# Antibody Fv variants against a ChsH2 C-terminal OB-fold domain-containing protein

The starting design is an antibody Fv: VH: EVQLVESGGGLVQPGGSLRLSCAASGFTIGSANMNWVRQAPGKGLEWVGEINLNTNYRTTHYAESVKGRFTISRDDSKNSLYLQMNSLKTEDTAVYYCARLVVRQRSSGSDEYYMDPWGQGTTVTVSS VL: DIVMTQTPLSLSVTPGQPASISCKSSQSLLARDGYAFLNWVLQKPGQSPQRLIYEGSNLASGVPDRFSGSGSGTDFTLKISRVEAEDVGVYYCMQFLQSLTFGQGTKLEIK

Its target is a ChsH2 C-terminal OB-fold domain-containing protein: MASFEAFACGGCKSLFARRHICCRRCGTPTVLPISLSGRGTLTSFTTIRVPPTVFLGQDPYDIAVIDLDEGLRVTARLMVPEGREAAIGDPAIFDEMLSYGPVFRLI

Predicted starting complex, target first:
């Protein structure tokens, strides 16, 4: 099971998907790497039907916002298993990090 | 429903040791900043210490009054938080609560912070 | 440590009358987005603490709208517009910018 690598403010505990020089919430320079579970819930999604070149052969595809258990929101590609339909509130899990961003799959 | 239940309190002599447990349900304890807070009889709330979610940087911090004597740990397989108390003093007599600090990103992108839930507390009495 | 100072420490109020509790911090609790690293909790008699107001002014779920929080930087106020019997207990402000610290508590009683 893959963990989702993120960053945490050592002071106010805010979470970030990428490293920042200073915490965007409290301004302190204590932003450190952290491993998150990769589990979360679907808060929104949309289907993309006009592909950019990087997605050739993947039409249509879904983009979602995942609210991770730890409180970080992540925009990601959503992989929906065959025979399933995505719904707000569905559990999702981090699958892999690709060049264009993270991929989550419905469970 | 999210819930925390403390246990392990009791009577102990000065210089003794005691281990408190805090069982979590309705959420994964390793996904949250967890805290111990105590309340001496007739007194206010006093923070004891914290353990942060899984980070590569120092995961625990303690109040000066307990530093070096108390140790916070967690067991993800049991979804439980622990407080190991050594070299107990009479001033450690208190009700001990565990509590979750929630840090959750709003849709706007800013974070909200609050302490919820709190456990029911477990009583530690240190006396001869 | 950030020191939290509450006044008054005890408050006796006739039912239906307003109440006001002050909390001052030894340093600013202001976040960059304009919110505060300040919560209010209520401990009713014989119970564990429970959240009341978060980030200075946001009511927790289930808290009546007769409660309000305000303030900035170092000075914060909790107000109850009309005190009811169910409001008795000890009110604490707490900061979470650096390690948690609590005010001394304000005991609210009905006259």
């Amino acid at each position: 099971m893959a963990s989702f690598e993120a960053f945490a403010c050592g002071g106010c505990k805010s979470l970030f998907a990428r490293r920042h020089i200073c915490c965007r919430r409290c301004g302190t320079p204590t932003v450190l790497p952290i491993s998150l579970s990769g589990r979360g819930t679907l808060t929104s999604f949309t289907t993309i039907r006009v592909p950019p070149t990087v997605f050739l052969g993947q039409d249509p595809y879904d983009i979602a916002v995942i609210d991770l258990d730890e409180g970080l929101r992540v925009t990601a590609r959503l992989m929906v298993p065959e025979g399933r339909e995505a719904a707000i509130g569905d559990p999702a899990i981090f699958d892999e990090m690709l060049s264009y961003g993270p991929v989550f799959r419905l469970i | 429903e999210v819930q925390l239940v403390e246990s392990g309190g009791g009577l102990v002599q000065p210089g003794g040791s005691l281990r408190l447990s805090c069982a979590a349900s309705g959420f994964t304890i390793g996904s949250a900043n967890m805290n111990w807070v105590r309340q001496a009889p007739g007194k206010g709330l006093e923070w004891v210490g914290e353990i942060n979610l899984n980070t590569n940087y120092r995961t625990t911090h303690y109040a000066e009054s307990v530093k070096g004597r108390f140790t916070i740990s967690r067991d993800d397989s049991k979804n439980s938080l622990y407080l190991q108390m050594n070299s107990l003093k009479t001033e450690d007599t208190a009700v001990y609560y565990c509590a979750r600090l929630v840090v959750r990103q709003r849709s706007s992108g800013s974070d909200e912070y609050y302490m919820d839930p709190w456990g029911q507390g477990t009583t530690v009495t240190v006396s001869s | 440590d950030i020191v939290m100072t509450q006044t008054p420490l005890s408050l006796s109020v006739t039912p239906g009358q307003p109440a006001s509790i002050s909390c001052k911090s030894s340093q600013s609790l202001l976040a960059r987005d304009g919110y505060a690293f300040l919560n209010w909790v209520l401990q009713k008699p014989g119970q564990s603490p429970q959240r009341l107001i978060y980030e200075g002014s946001n009511l927790a779920s289930g808290v009546p709208d007769r409660f309000s929080g305000s303030g900035s930087g170092t000075d914060f106020t909790l107000k109850i517009s009309r005190v009811e019997a169910e409001d008795v207990g000890v009110y604490y402000c707490m900061q979470f910018l650096q390690s948690l610290t609590f005010g001394q508590g304000t005991k609210l009683e009905i006259k």

Every structure and binding outcome here is computed, not measured. Numbering runs sequentially along each chain.

At the start, heavy-chain R104 forms a salt bridge with target D67, and heavy-chain Q105 hydrogen-bonds to the target backbone at G71 and R73. Heavy-chain E50 pairs with target K13, while heavy-chain S31 rests against target D69 and E70. Both chains surround target R25, with contacts from heavy-chain D111 and Y113 and light-chain R32, D33 and F37, among others.

## Step 1. Heavy-chain position 56

The modeled change is heavy-chain N to W at position 56, and it appears to leave binding about the same.

Asparagine only grazes target P33, whereas tryptophan lies against target I34. The added hydrophobic contact brings no evident benefit, and the starting design remains the baseline.

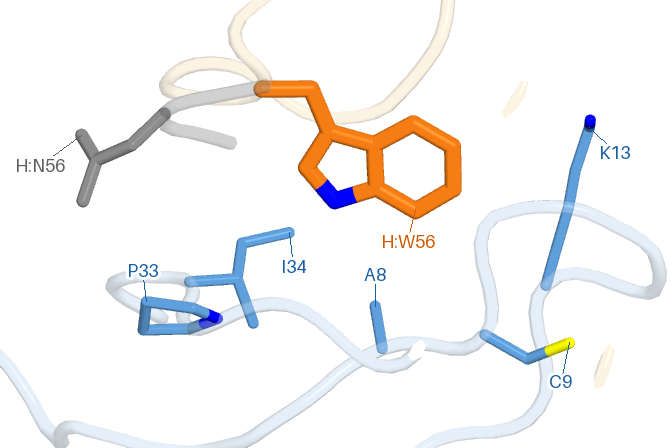
Heavy-chain N to W at position 56 near target P33 and I34, with the old side chain gray, the new one orange and target residues blue. Each close-up shows one of several predicted models, with close polar atoms joined by dashes; the text counts only contacts that most of the models share.

## Step 2. Heavy-chain position 33

When heavy-chain N to W at position 33 is introduced, the predicted complex is tighter.

In CDR-H1, asparagine hardly reaches target K13, but tryptophan packs against it, as heavy-chain L101 now does too. An indole ring suits lysine's long aliphatic stem and positive tip. This cover probably outweighs the lost contacts of heavy-chain S31 (its hydrogen bond to target E70), heavy-chain N52 (with target K13) and light-chain E55 (with target R25). The variant becomes the baseline.

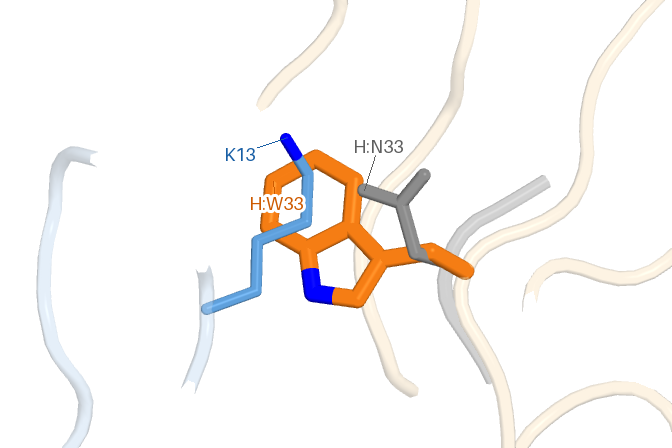
Heavy-chain N to W at position 33 beside target K13.

## Step 3. Heavy-chain position 101

After heavy-chain L to D at position 101, the binder is predicted to hold the target far more loosely than the baseline does.

This CDR-H3 leucine lies against target K13; with aspartate, no reliable binding arrangement emerges. Although an acid could pair with lysine, losing nonpolar cover and stripping water from a carboxylate may cost more. Leucine stays.

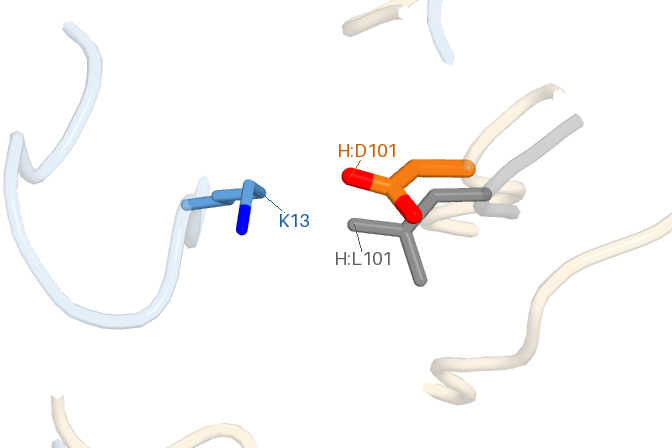
Heavy-chain L to D at position 101 beside target K13.

## Step 4. Heavy-chain position 111

Here the model carries heavy-chain D to K at position 111, which appears to impair binding severely.

The CDR-H3 aspartate hydrogen-bonds to target S14 and meets target R25 through packing and a backbone hydrogen bond. The lysine variant cannot be placed with confidence, plausibly because its positive charge repels that arginine. The baseline stands.

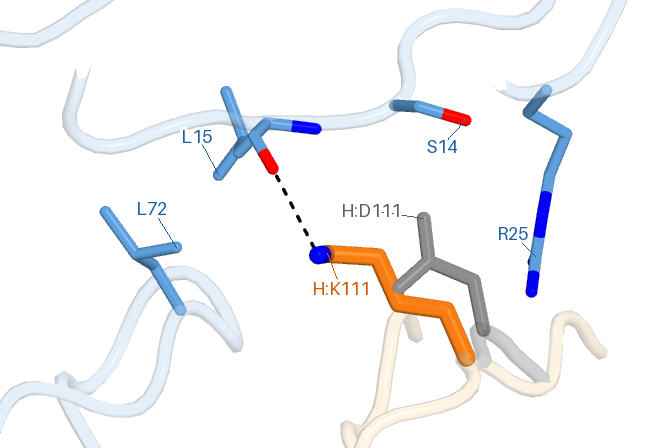
Heavy-chain D to K at position 111 near target S14 and R25.

## Step 5. Heavy-chain positions 31 and 105

With heavy-chain S to D at position 31 and Q to R at position 105, the computed complex is weaker.

Heavy-chain D31 gains a salt bridge to target R39 but sits near the acidic target D69 and E70, which serine simply touched. Heavy-chain R105 keeps the backbone bond to target G71, loses glutamine's contacts with target R73 and approaches target R25. Other contacts shift around the interface. Both changes bring like charges together, so either may be responsible. Neither is kept.

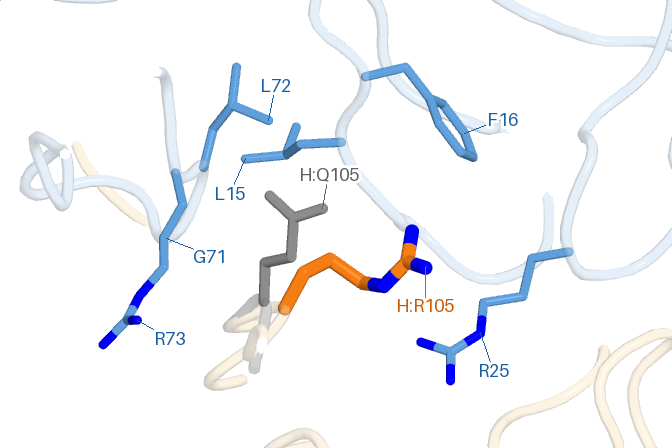
Heavy-chain Q to R at position 105 near target R25, G71 and R73.

## Step 6. Heavy-chain position 33 and light-chain position 32

After heavy-chain W to M at position 33 and light-chain R to L at position 32, the expected hold on the target is far looser than the baseline's.

The tryptophan covers target K13, and the arginine lies along target R25, bonding backbone to backbone. The variant has no dependable modeled position, so the loss cannot be traced to either site. Both changes are dropped.

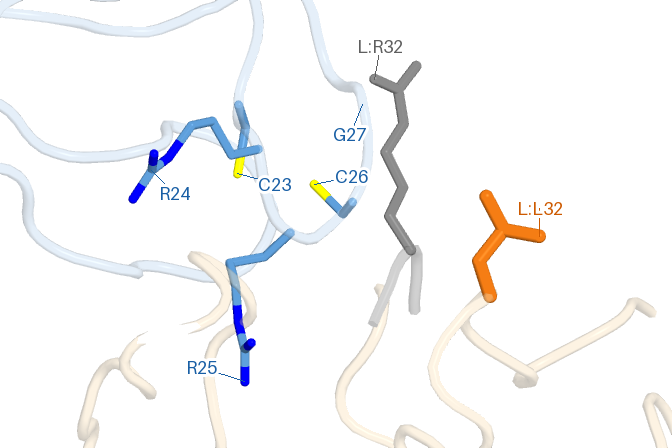
Light-chain R to L at position 32 near target R24 and R25, with the variant laid onto the earlier design's pose.

## Step 7. Heavy-chain positions 31 and 33

This step models heavy-chain S to W at position 31 and W to E at position 33, and binding appears greatly impaired.

A bulky ring replaces the serine beside target D69 and E70, while an acid replaces the ring on target K13. No trustworthy complex results. Uncovering that lysine would fit step 2, but the changes are not separated here. The baseline is unchanged.

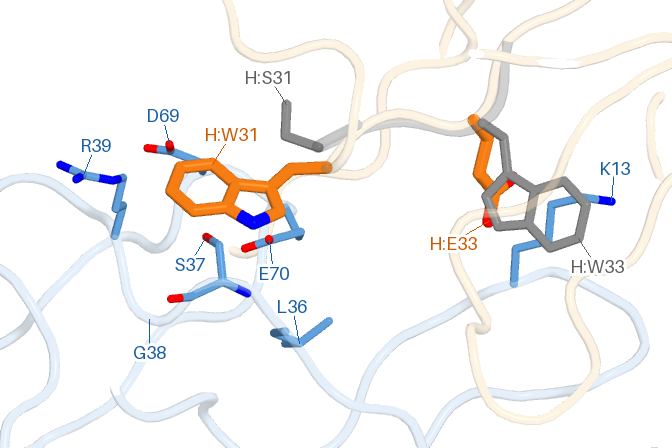
Heavy-chain S to W at position 31 and W to E at position 33 near target K13, D69 and E70, with the variant laid onto the earlier design's pose.

## Step 8. Heavy-chain positions 31 and 111

When heavy-chain S to R at position 31 and D to V at position 111 are introduced, the predicted complex is tighter.

Heavy-chain R31 keeps serine's neighbors, adds a salt bridge to target D69 and reaches target S37 and R39, despite the latter's like charge. Heavy-chain V111 gives up aspartate's hydrogen bonds but still rests on target R25, where light-chain D33 loses its packing. The new salt bridge may help, though neither change is isolated. Valine's acceptance suggests that step 4 reflects the added lysine more than the missing acid. Both changes enter the baseline.

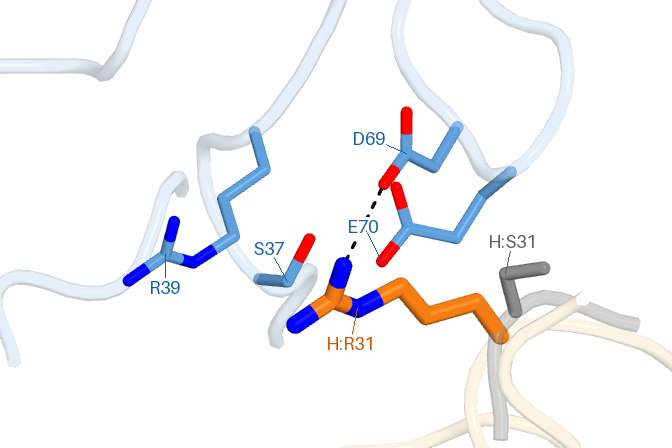
Heavy-chain S to R at position 31 among target S37, R39, D69 and E70.

## Step 9. Heavy-chain position 105 and light-chain position 33

After heavy-chain Q to W at position 105 and light-chain D to M at position 33, the modeled binder holds on much more loosely than the baseline.

The glutamine hydrogen-bonds to the target backbone at L15, G71 and R73, and the aspartate pairs with target R25. The variant's placement is uncertain, but removing either the amide or the charge could plausibly cost these polar sites a partner. Neither change carries forward.

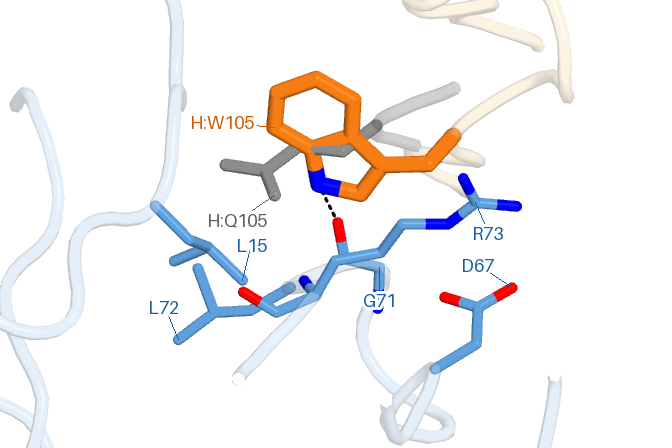
Heavy-chain Q to W at position 105 near target L15, G71 and R73.

## Step 10. Heavy-chain position 113 and light-chain position 35

The modeled pair is heavy-chain Y to Q at position 113 and light-chain Y to K at position 35, and it appears to enhance binding.

Heavy-chain Y113 packs against target C12 and R25 and hydrogen-bonds to target S14 and R25; glutamine bonds only to the target C12 backbone. Light-chain Y35 skims target R25, while lysine finds no lasting partner. Heavy-chain L101 also leaves target K13. These contacts do not explain the gain. Both changes join the baseline.

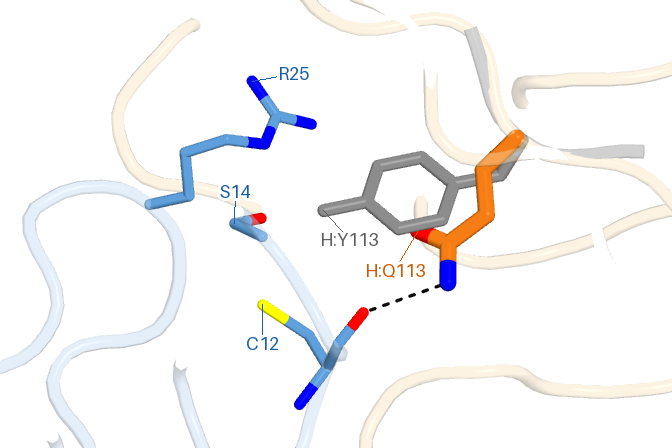
Heavy-chain Y to Q at position 113 near target C12, S14 and R25.

## Step 11. Heavy-chain position 105 and light-chain position 32

With heavy-chain Q to R at position 105 and light-chain R to K at position 32, the computed complex is far weaker.

Both positions keep the hydrogen bonds made by their own backbones. However, heavy-chain R105 loses glutamine's side-chain bond and packing at target R73, and light-chain K32 lacks arginine's contact with target R24. The parallel with step 5 suggests that the glutamine matters, although neither step isolates it. The baseline stays.

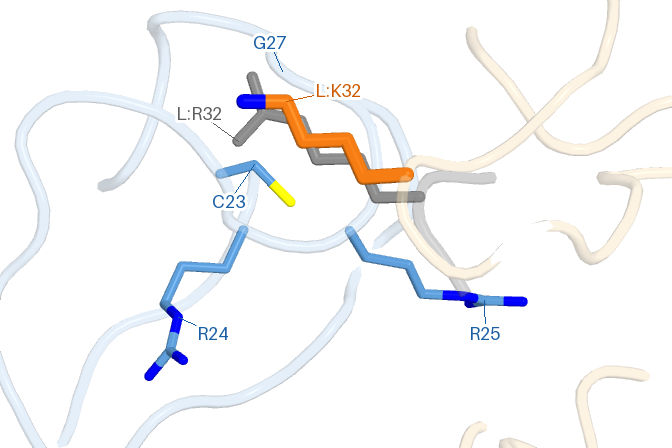
Light-chain R to K at position 32 near target R24 and R25.

## Step 12. Heavy-chain position 55 and light-chain position 96

After heavy-chain T to V at position 55 and light-chain F to Q at position 96, the binder is expected to hold about as tightly as the baseline.

Valine resembles threonine in shape and preserves both the packing along target S35 to S37 and the backbone pairing with target S35. The lost hydroxyl bond seems dispensable. Light-chain position 96 only brushes target G11 and C12 either way. Neither change is adopted.

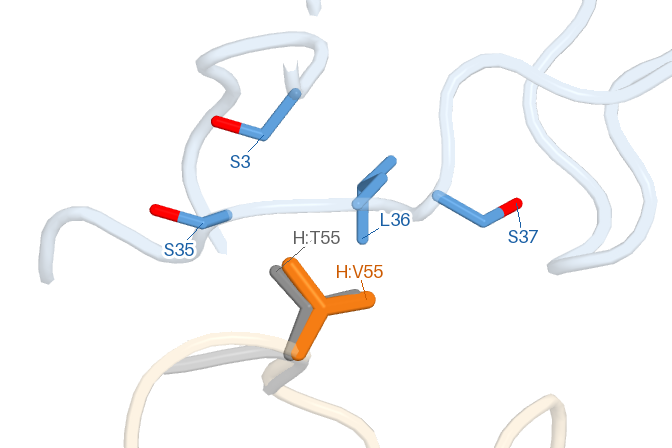
Heavy-chain T to V at position 55 along target S35, L36 and S37.

## Step 13. Heavy-chain positions 31 and 104

The model now carries heavy-chain R to Q at position 31 and R to L at position 104, and binding appears sharply impaired.

The salt bridges to target D69 and D67 disappear. Heavy-chain Q31 still touches target S37 and E70, but heavy-chain L104 scarcely reaches target G71 and lacks arginine's bonds to the target backbone at L68 and D69. Heavy-chain T55 also loses its bonds to target S35. Leaving the acidic patch unpaired is a likely cause. Both arginines stay.

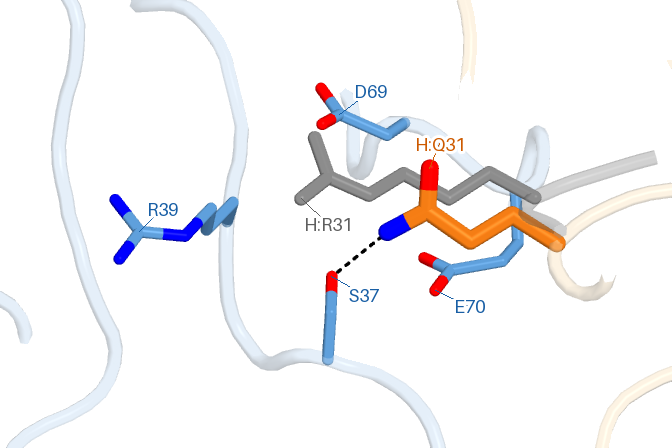
Heavy-chain R to Q at position 31 among target S37, R39, D69 and E70.

## Step 14. Heavy-chain positions 31 and 106

When heavy-chain R to Y at position 31 and R to Q at position 106 are introduced, the predicted complex is about as tight as the baseline's.

Tyrosine trades the salt bridge to target D69 for broader packing along target S35 to S37, and still meets target E70. Heavy-chain position 106 stays at the fringe of target R73. Heavy-chain T55 again loses its bonds to target S35. Since these losses are tolerated here, heavy-chain R104 is the likelier key to step 13, though tyrosine may be compensating. The baseline is retained.

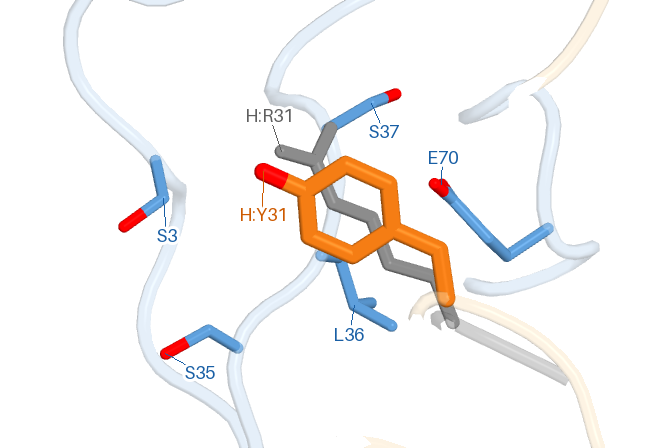
Heavy-chain R to Y at position 31 near target S35, S37 and E70, with the old binder laid onto the new pose.

## The best design

The best design overall comes from step 10: VH: EVQLVESGGGLVQPGGSLRLSCAASGFTIGRAWMNWVRQAPGKGLEWVGEINLNTNYRTTHYAESVKGRFTISRDDSKNSLYLQMNSLKTEDTAVYYCARLVVRQRSSGSVEQYMDPWGQGTTVTVSS VL: DIVMTQTPLSLSVTPGQPASISCKSSQSLLARDGKAFLNWVLQKPGQSPQRLIYEGSNLASGVPDRFSGSGSGTDFTLKISRVEAEDVGVYYCMQFLQSLTFGQGTKLEIK

It differs from the start by heavy-chain R31, W33, V111 and Q113 and light-chain K35. Its predicted binding is far better, and its interface is modeled with confidence.

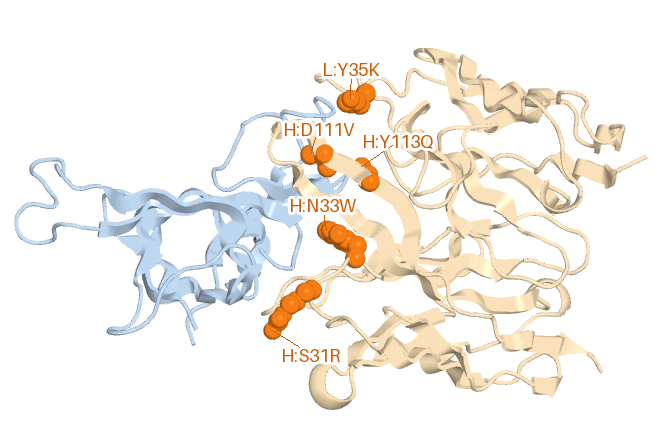
The whole final complex, with the target pale blue, the binder pale orange and side chains that differ from the start as orange spheres.

## What this target wants

At target K13, the predictions favor aromatic and nonpolar cover from heavy-chain W33 and L101, alongside the salt bridge from heavy-chain E50. Single changes support both the tryptophan and the leucine, although the leucine's contact comes and goes.

Along target D67 to R73, paired changes point to a positive heavy-chain R104 and a neutral, hydrogen-bonding heavy-chain Q105. Heavy-chain position 31 accommodates arginine or tyrosine.

Around target C12 and R25, the favored design uses light-chain R32 and F37 for packing and light-chain D33 for a salt bridge, with uncharged heavy-chain V111 and Q113. Heavy-chain positions 55, 56 and 106 and light-chain position 96 appear more permissive.

The predictions argue against aspartate at heavy-chain position 101 and lysine at heavy-chain position 111. Less directly, they disfavor replacing heavy-chain W33, R104 or Q105, or light-chain R32 or D33.